Side-chain changes in a minibinder against RidA

The target was the enamine deaminase RidA from Alphaproteobacteria.

Target sequence: MDPAHLPHLDPALPFSAAVTAGGLVLLSGEIGVDAQGRLPDLLEDQAALLFANIERTLSRLGLDRSAIVKCTVMLADMADWDQFNRVYSRFFEGLPAPARSAFGCSGLALGAKVEMECIAVTR

Starting binder sequence: RKWKEAGYRFFLLGNLLTVFSPDGEMLVTIKKKDINEELEAWLKELAKEKKVKYSFTYKDDELSLTVYEEEN

All structures were computed models of binder and target together, so every binding outcome is a prediction rather than a measurement.

The first step combined Leu13→Val and Met26→Phe in the binder. Leu13, on strand 2, lay against the target's Ala48, Phe51, Val87, Arg90 and Phe91, while the loop residue Met26 touched its Asp34, Ala35 and Leu49. The predicted interaction lost much of its strength relative to the starting design, which remained the baseline. The variant could not be placed reliably on the target, and either change could have been responsible.

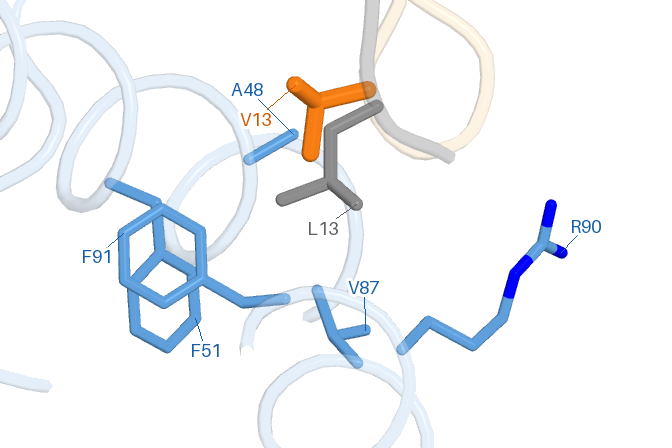
Binder Leu13→Val overlaid on the baseline pose, with the old side chain gray, the new one orange and target residues, including Phe51, Val87 and Phe91, blue. Here and below, any dashes link polar atoms that lie close in one sampled model; a bond that most other predictions lack is treated as absent in the text.

Step 2 paired Arg9→Tyr with Phe20→Tyr. The binder's Arg9, on strand 2, rested on target Ser59, and its Phe20, on strand 3, on target Ala52 and Arg56. Predicted binding fell far below the baseline. With no dependable binding mode to inspect, the effects of the two tyrosines could not be separated.

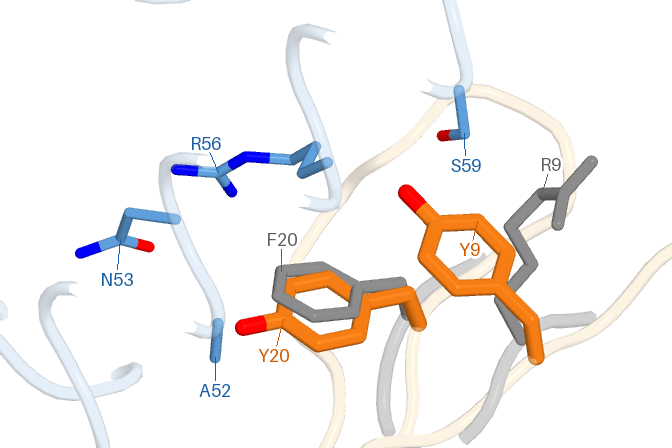
Binder Phe20→Tyr and Arg9→Tyr overlaid on the baseline pose near target Ala52, Arg56 and Ser59.

Step 3 made Leu13→Asp, at the binder position facing target Phe51, Val87 and Phe91, and Gly24→Met, in a loop whose backbone hydrogen-bonded to target Arg56. The variant was predicted to be a much worse binder than the baseline, and its position was uncertain. Burying a charge among hydrophobic residues is costly, and replacing glycine can strain a loop, so both changes were plausible causes.

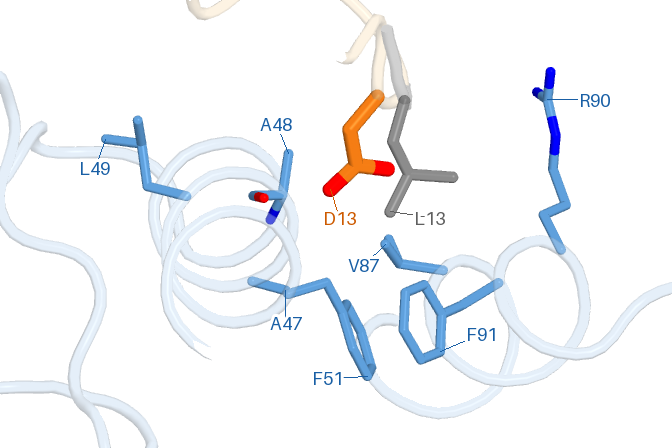
Binder Leu13→Asp overlaid on the baseline pose near target Phe51, Val87, Arg90 and Phe91.

Step 4 was Met26→Tyr alone, at the binder's contact with target Asp34, Ala35 and Leu49. Following this change, the target was expected to be bound far less well, and no convincing complex emerged. A rigid ring may not fit where flexible methionine did, a reading consistent with the earlier phenylalanine variant.

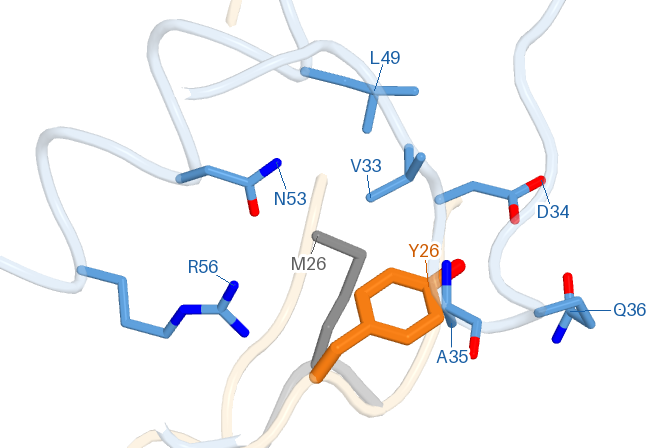
Binder Met26→Tyr overlaid on the baseline pose near target Asp34, Ala35 and Leu49.

Step 5 made Leu16→Asn on the binder's strand 3, where leucine met target Asp45, Ala48 and Leu49. The change severely undermined the modelled interaction, leaving the binding mode unresolved. Asparagine is close to leucine in size but polar, which suggested that this site needed a hydrophobic side chain.

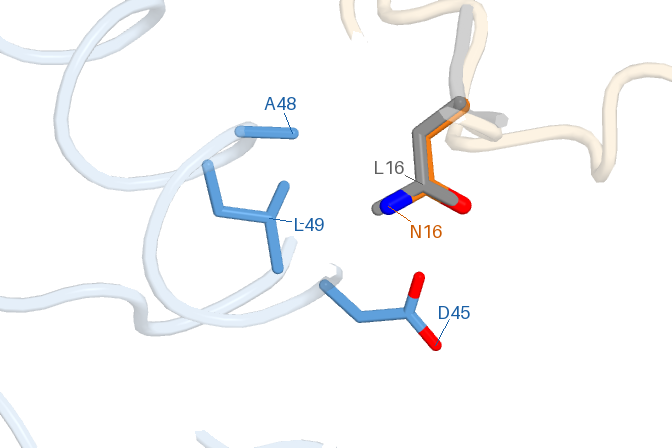
Binder Leu16→Asn overlaid on the baseline pose near target Asp45, Ala48 and Leu49.

Step 6 combined Phe11→Glu and Glu25→Lys. The binder's Phe11, on strand 2, covered target Phe51, Ala52, Glu55 and Phe91, while its loop residue Glu25 only grazed target Arg56. The computed interaction was far weaker than the baseline's, with no trustworthy placement. Each change could have brought like charges together: binder Glu11 with target Glu55, and binder Lys25 with target Arg56.

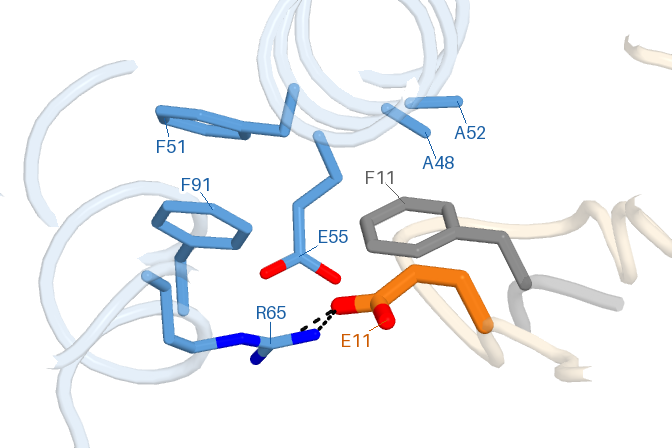
Binder Phe11→Glu near target Phe51, Ala52, Glu55 and Phe91.

Step 7 made Phe11→His and Leu13→Met, at two binder positions that shared the target's Phe51 and Phe91. Predicted binding dropped sharply, and the model did not settle on an arrangement. A more polar ring or a more flexible chain may have suited this hydrophobic patch poorly.

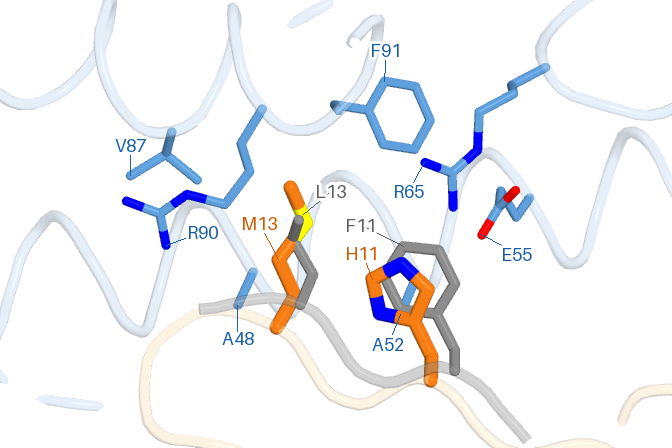
Binder Phe11→His and Leu13→Met near target Ala48, Glu55, Val87 and Phe91.

Step 8 paired Arg9→Ile, at the contact with target Ser59, with Trp42→Phe in the binder's helix, where the tryptophan had no persistent target contact. The variant was predicted to be a better binder and became the baseline. Ile9 only brushed Ser59, and Phe42 made no lasting contact, so contacts did not explain the gain. Isoleucine favors β-strands and may have steadied the binder, but neither change was tested alone.

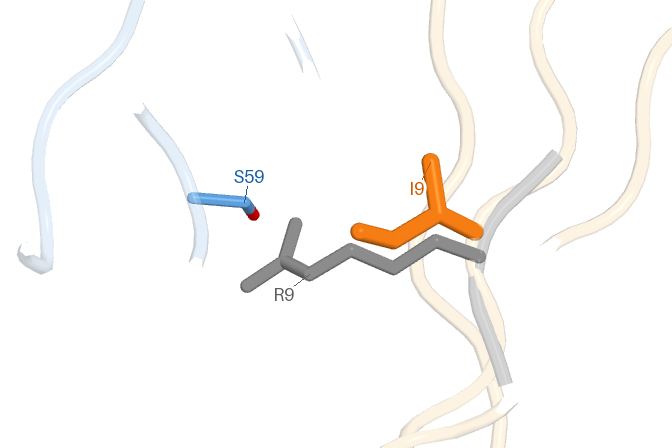
Binder Arg9→Ile beside target Ser59.

Step 9 combined Phe20→Glu, facing target Ala52 and Arg56, with Thr29→Ser on the binder's strand 4, where threonine just reached target Leu49. The target was expected to be bound far more weakly than by the baseline, and the complex was poorly defined. Glutamate might have paired with Arg56, but both changes removed nonpolar surface, which probably mattered more.

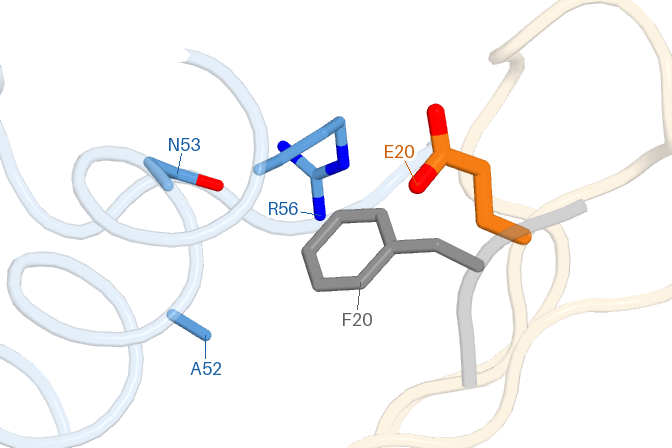
Binder Phe20→Glu near target Ala52, Asn53 and Arg56.

Step 10 was Thr29→Ile alone, at the same glancing contact with target Leu49. The change reinforced the predicted interaction and was carried into the baseline. Ile29 now lay against target Leu49 and Asp34, while binder Thr18 gained contact with Leu49 and binder Leu13 settled against target Ala48. Isoleucine keeps threonine's β-branching but is larger and nonpolar, so it probably enclosed Leu49 more fully.

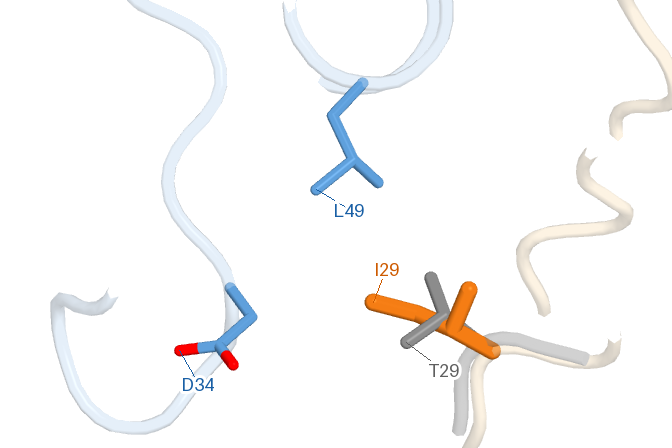
Binder Thr29→Ile near target Asp34 and Leu49.

Step 11 made Phe11→Met, replacing the binder ring that covered target Phe51, Ala52, Glu55 and Phe91. The modelled interaction lost strength against the baseline, and the change was dropped. Methionine reached the same residues, but binder Thr18 lost touch with target Leu49. The flexible chain may have held the binder's sheet less firmly in place.

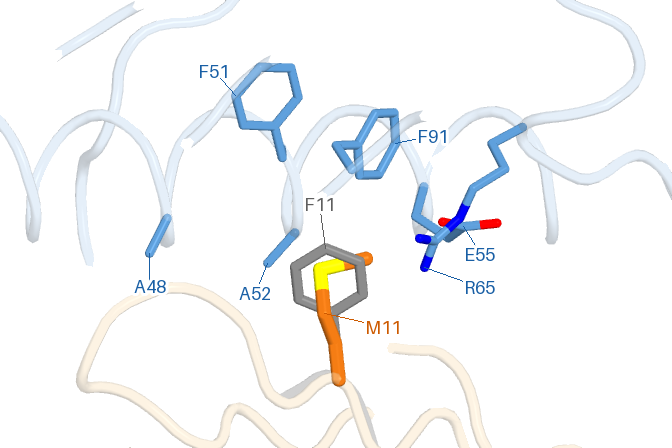
Binder Phe11→Met near target Phe51, Ala52, Glu55 and Phe91.

Step 12 combined Leu13→Val and Phe20→Val, at the binder's contacts with the target's Phe51 and Phe91 patch and with its Ala52 and Arg56, respectively. Computed binding was far below the baseline, and no credible complex formed. Shortening both side chains may have left gaps at separate parts of the interface.

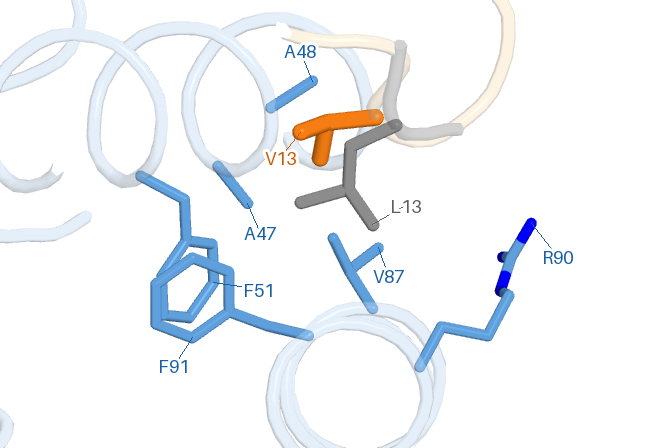
Binder Leu13→Val overlaid on the baseline pose near target Phe51, Val87 and Phe91.

Step 13 made Leu16→Pro and Phe20→Tyr on the binder's strand 3, where the leucine touched target Asp45 and Ala48 and the phenylalanine target Ala52 and Arg56. The variant was predicted to be a far poorer binder, with no clear position on the target. Proline lacks a backbone NH and tends to disrupt strands, making it a likely cause, although the tyrosine may have contributed.

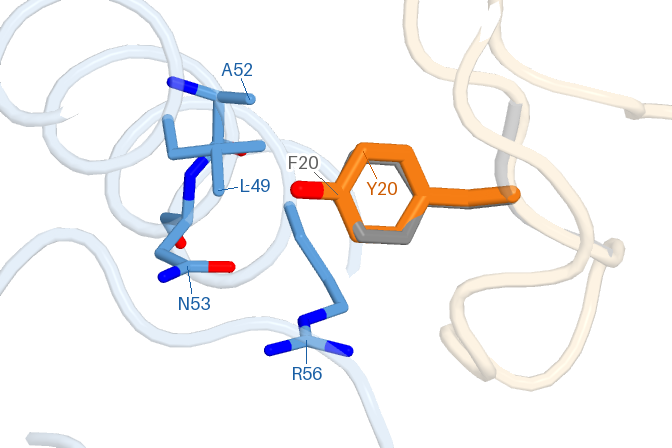
Binder Phe20→Tyr overlaid on the baseline pose near target Ala52, Asn53 and Arg56.

Step 14 paired Phe11→Lys with Leu13→Ile, where both original binder residues met target Phe51 and Phe91. The target was expected to be bound much less well, and the binder's placement was doubtful. Any attraction between lysine and target Glu55 apparently did not offset a charge beside the hydrophobic patch, isoleucine's different branching, or both.

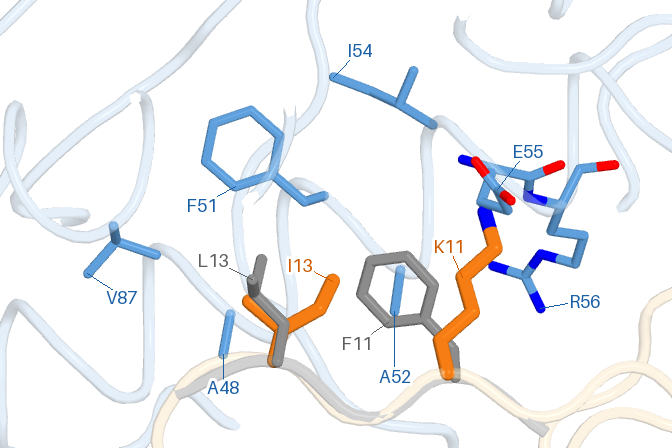
Binder Leu13→Ile and Phe11→Lys overlaid on the baseline pose near target Ala48, Phe51 and Glu55.

Step 15 combined Phe11→Val, facing target Phe51, Ala52, Glu55 and Phe91, with Phe56→Trp on the binder's strand 5, which had no regular target contact. The pair strengthened the predicted interaction, and both changes joined the baseline. Val11 touched only Ala52 and Glu55, and Trp56 formed no stable contact, so added contacts could not account for the result. Valine's preference for strands or tryptophan's effect within the binder might have helped.

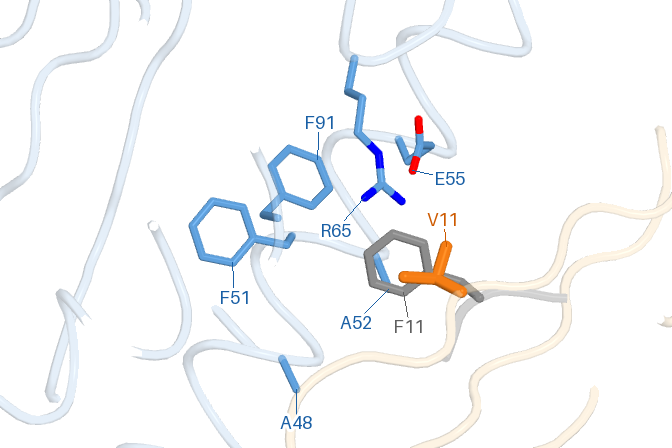
Binder Phe11→Val near target Phe51, Ala52, Glu55 and Phe91.

Step 16 made Phe20→Tyr, at the binder's contact with target Ala52 and Arg56, and Ile29→Val, at its contact with target Leu49. The computed interaction was weaker, and the baseline stood. Both residues kept those contacts, and Tyr20 added hydrogen bonds to the target's Ala52 backbone and to the backbone and side chain of its Asn53. These bonds may not have repaid the cost of taking a hydroxyl out of water, or valine may have covered Leu49 less well.

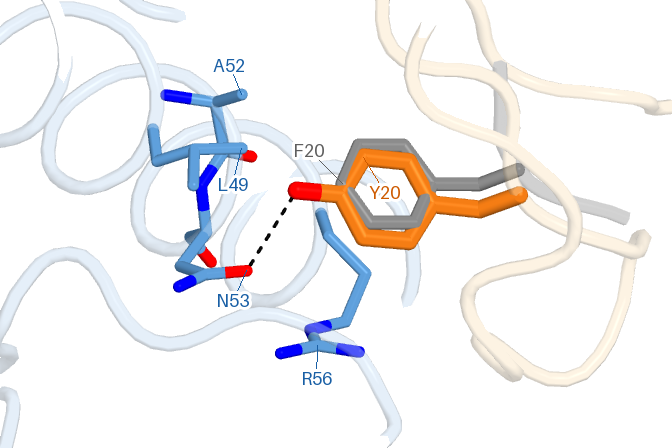
Binder Phe20→Tyr near target Ala52, Asn53 and Arg56.

Step 17 paired Leu13→Ala with Leu16→Met. Binder Leu13 touched target Ala48, Phe51, Val87, Arg90 and Phe91, and binder Leu16 touched target Asp45, Ala48 and Leu49. Predicted binding went down against the baseline. Met16 kept its partners, but Ala13 reached only Phe51 and Phe91. Binder Leu12 gained a backbone hydrogen bond to target Arg65, while binder Thr18 lost target Leu49. Reduced hydrophobic contact was a plausible cause, though the complex survived even with alanine at position 13.

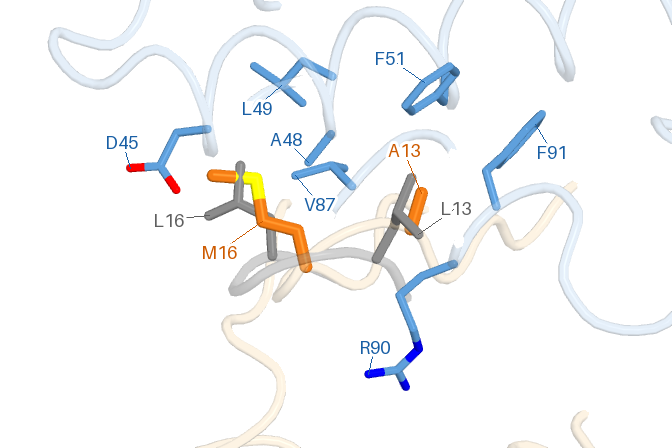
Binder Leu13→Ala and Leu16→Met near target Ala48, Leu49, Phe51 and Phe91.

Step 18 combined Phe20→Met, over target Ala52 and Arg56, with Ile29→Leu, beside target Leu49. The variant was predicted to be a much worse binder than the baseline. Both new side chains kept their predecessors' partners, although binder Thr18 again lost Leu49. Shape seemed to matter even among hydrophobic residues.

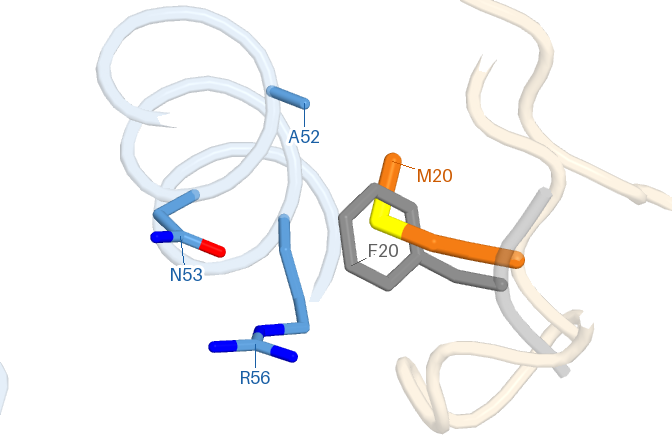
Binder Phe20→Met near target Ala52, Asn53 and Arg56.

Step 19 made Phe20→Met alone, at the same contact with target Ala52 and Arg56. The target was expected to be bound far less well than by the baseline. Met20 still touched both residues, and binder Thr18 lost target Leu49. This change was therefore enough for a large loss without Ile29→Leu, probably because a flat ring lay better against alanine and arginine than a flexible chain did.

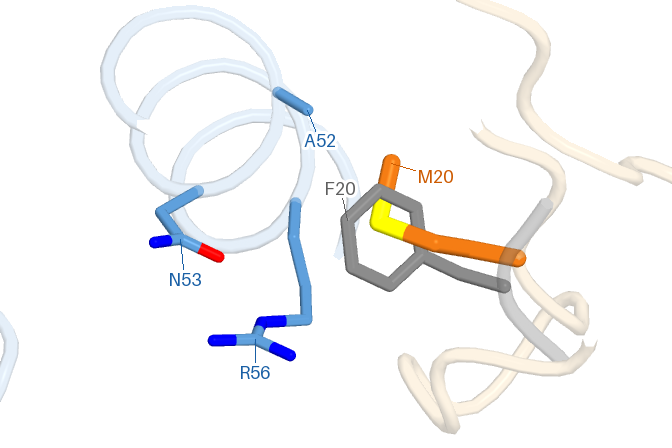
Binder Phe20→Met on its own near target Ala52, Asn53 and Arg56.

The best design overall came from step 15 and carried Arg9→Ile, Phe11→Val, Thr29→Ile, Trp42→Phe and Phe56→Trp. It was predicted to bind far better than the starting design, through a confidently modelled interface.

Final binder sequence: RKWKEAGYIFVLLGNLLTVFSPDGEMLVIIKKKDINEELEAFLKELAKEKKVKYSWTYKDDELSLTVYEEEN

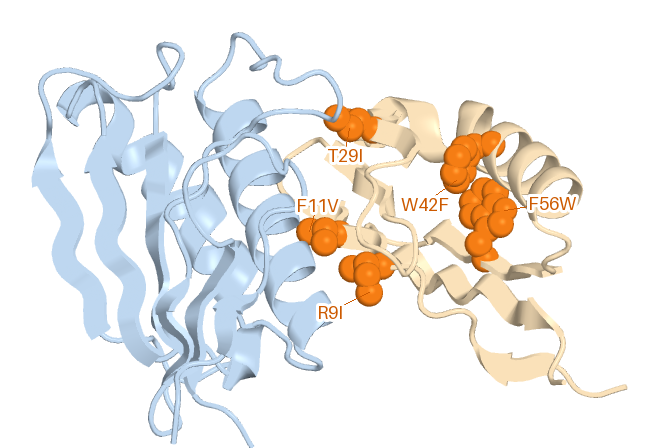
The final complex, with the target pale blue, the binder pale orange and side chains that differ from the start as orange spheres.

For this target, the predictions favored a largely hydrophobic sheet laid against its helices. On the binder, they favored Leu13 against the target's Phe51, Val87 and Phe91, although that position was never changed alone. Target Leu49 was best surrounded by nonpolar Leu16 and Ile29, with Thr18 alongside, and Ala52 and Arg56 were best covered by Phe20. Small, branched Val11 served beside target Ala52 and Glu55, and Ile9 beside Ser59, though each arrived with a second change. Flexible Met26 suited the target's Asp34 and Ala35 loop. Hydrogen bonds from binder Asn15 to target Glu44 and from the binder's Gly24 backbone to target Arg56 persisted in the final design.

The predictions disfavored asparagine at binder position 16, methionine at 11 or 20, and tyrosine at 26. Less directly, they argued against charges at 11, 13 or 20 and proline at 16. They favored side chains of the appropriate shape and polarity over merely adding contacts or hydrogen bonds.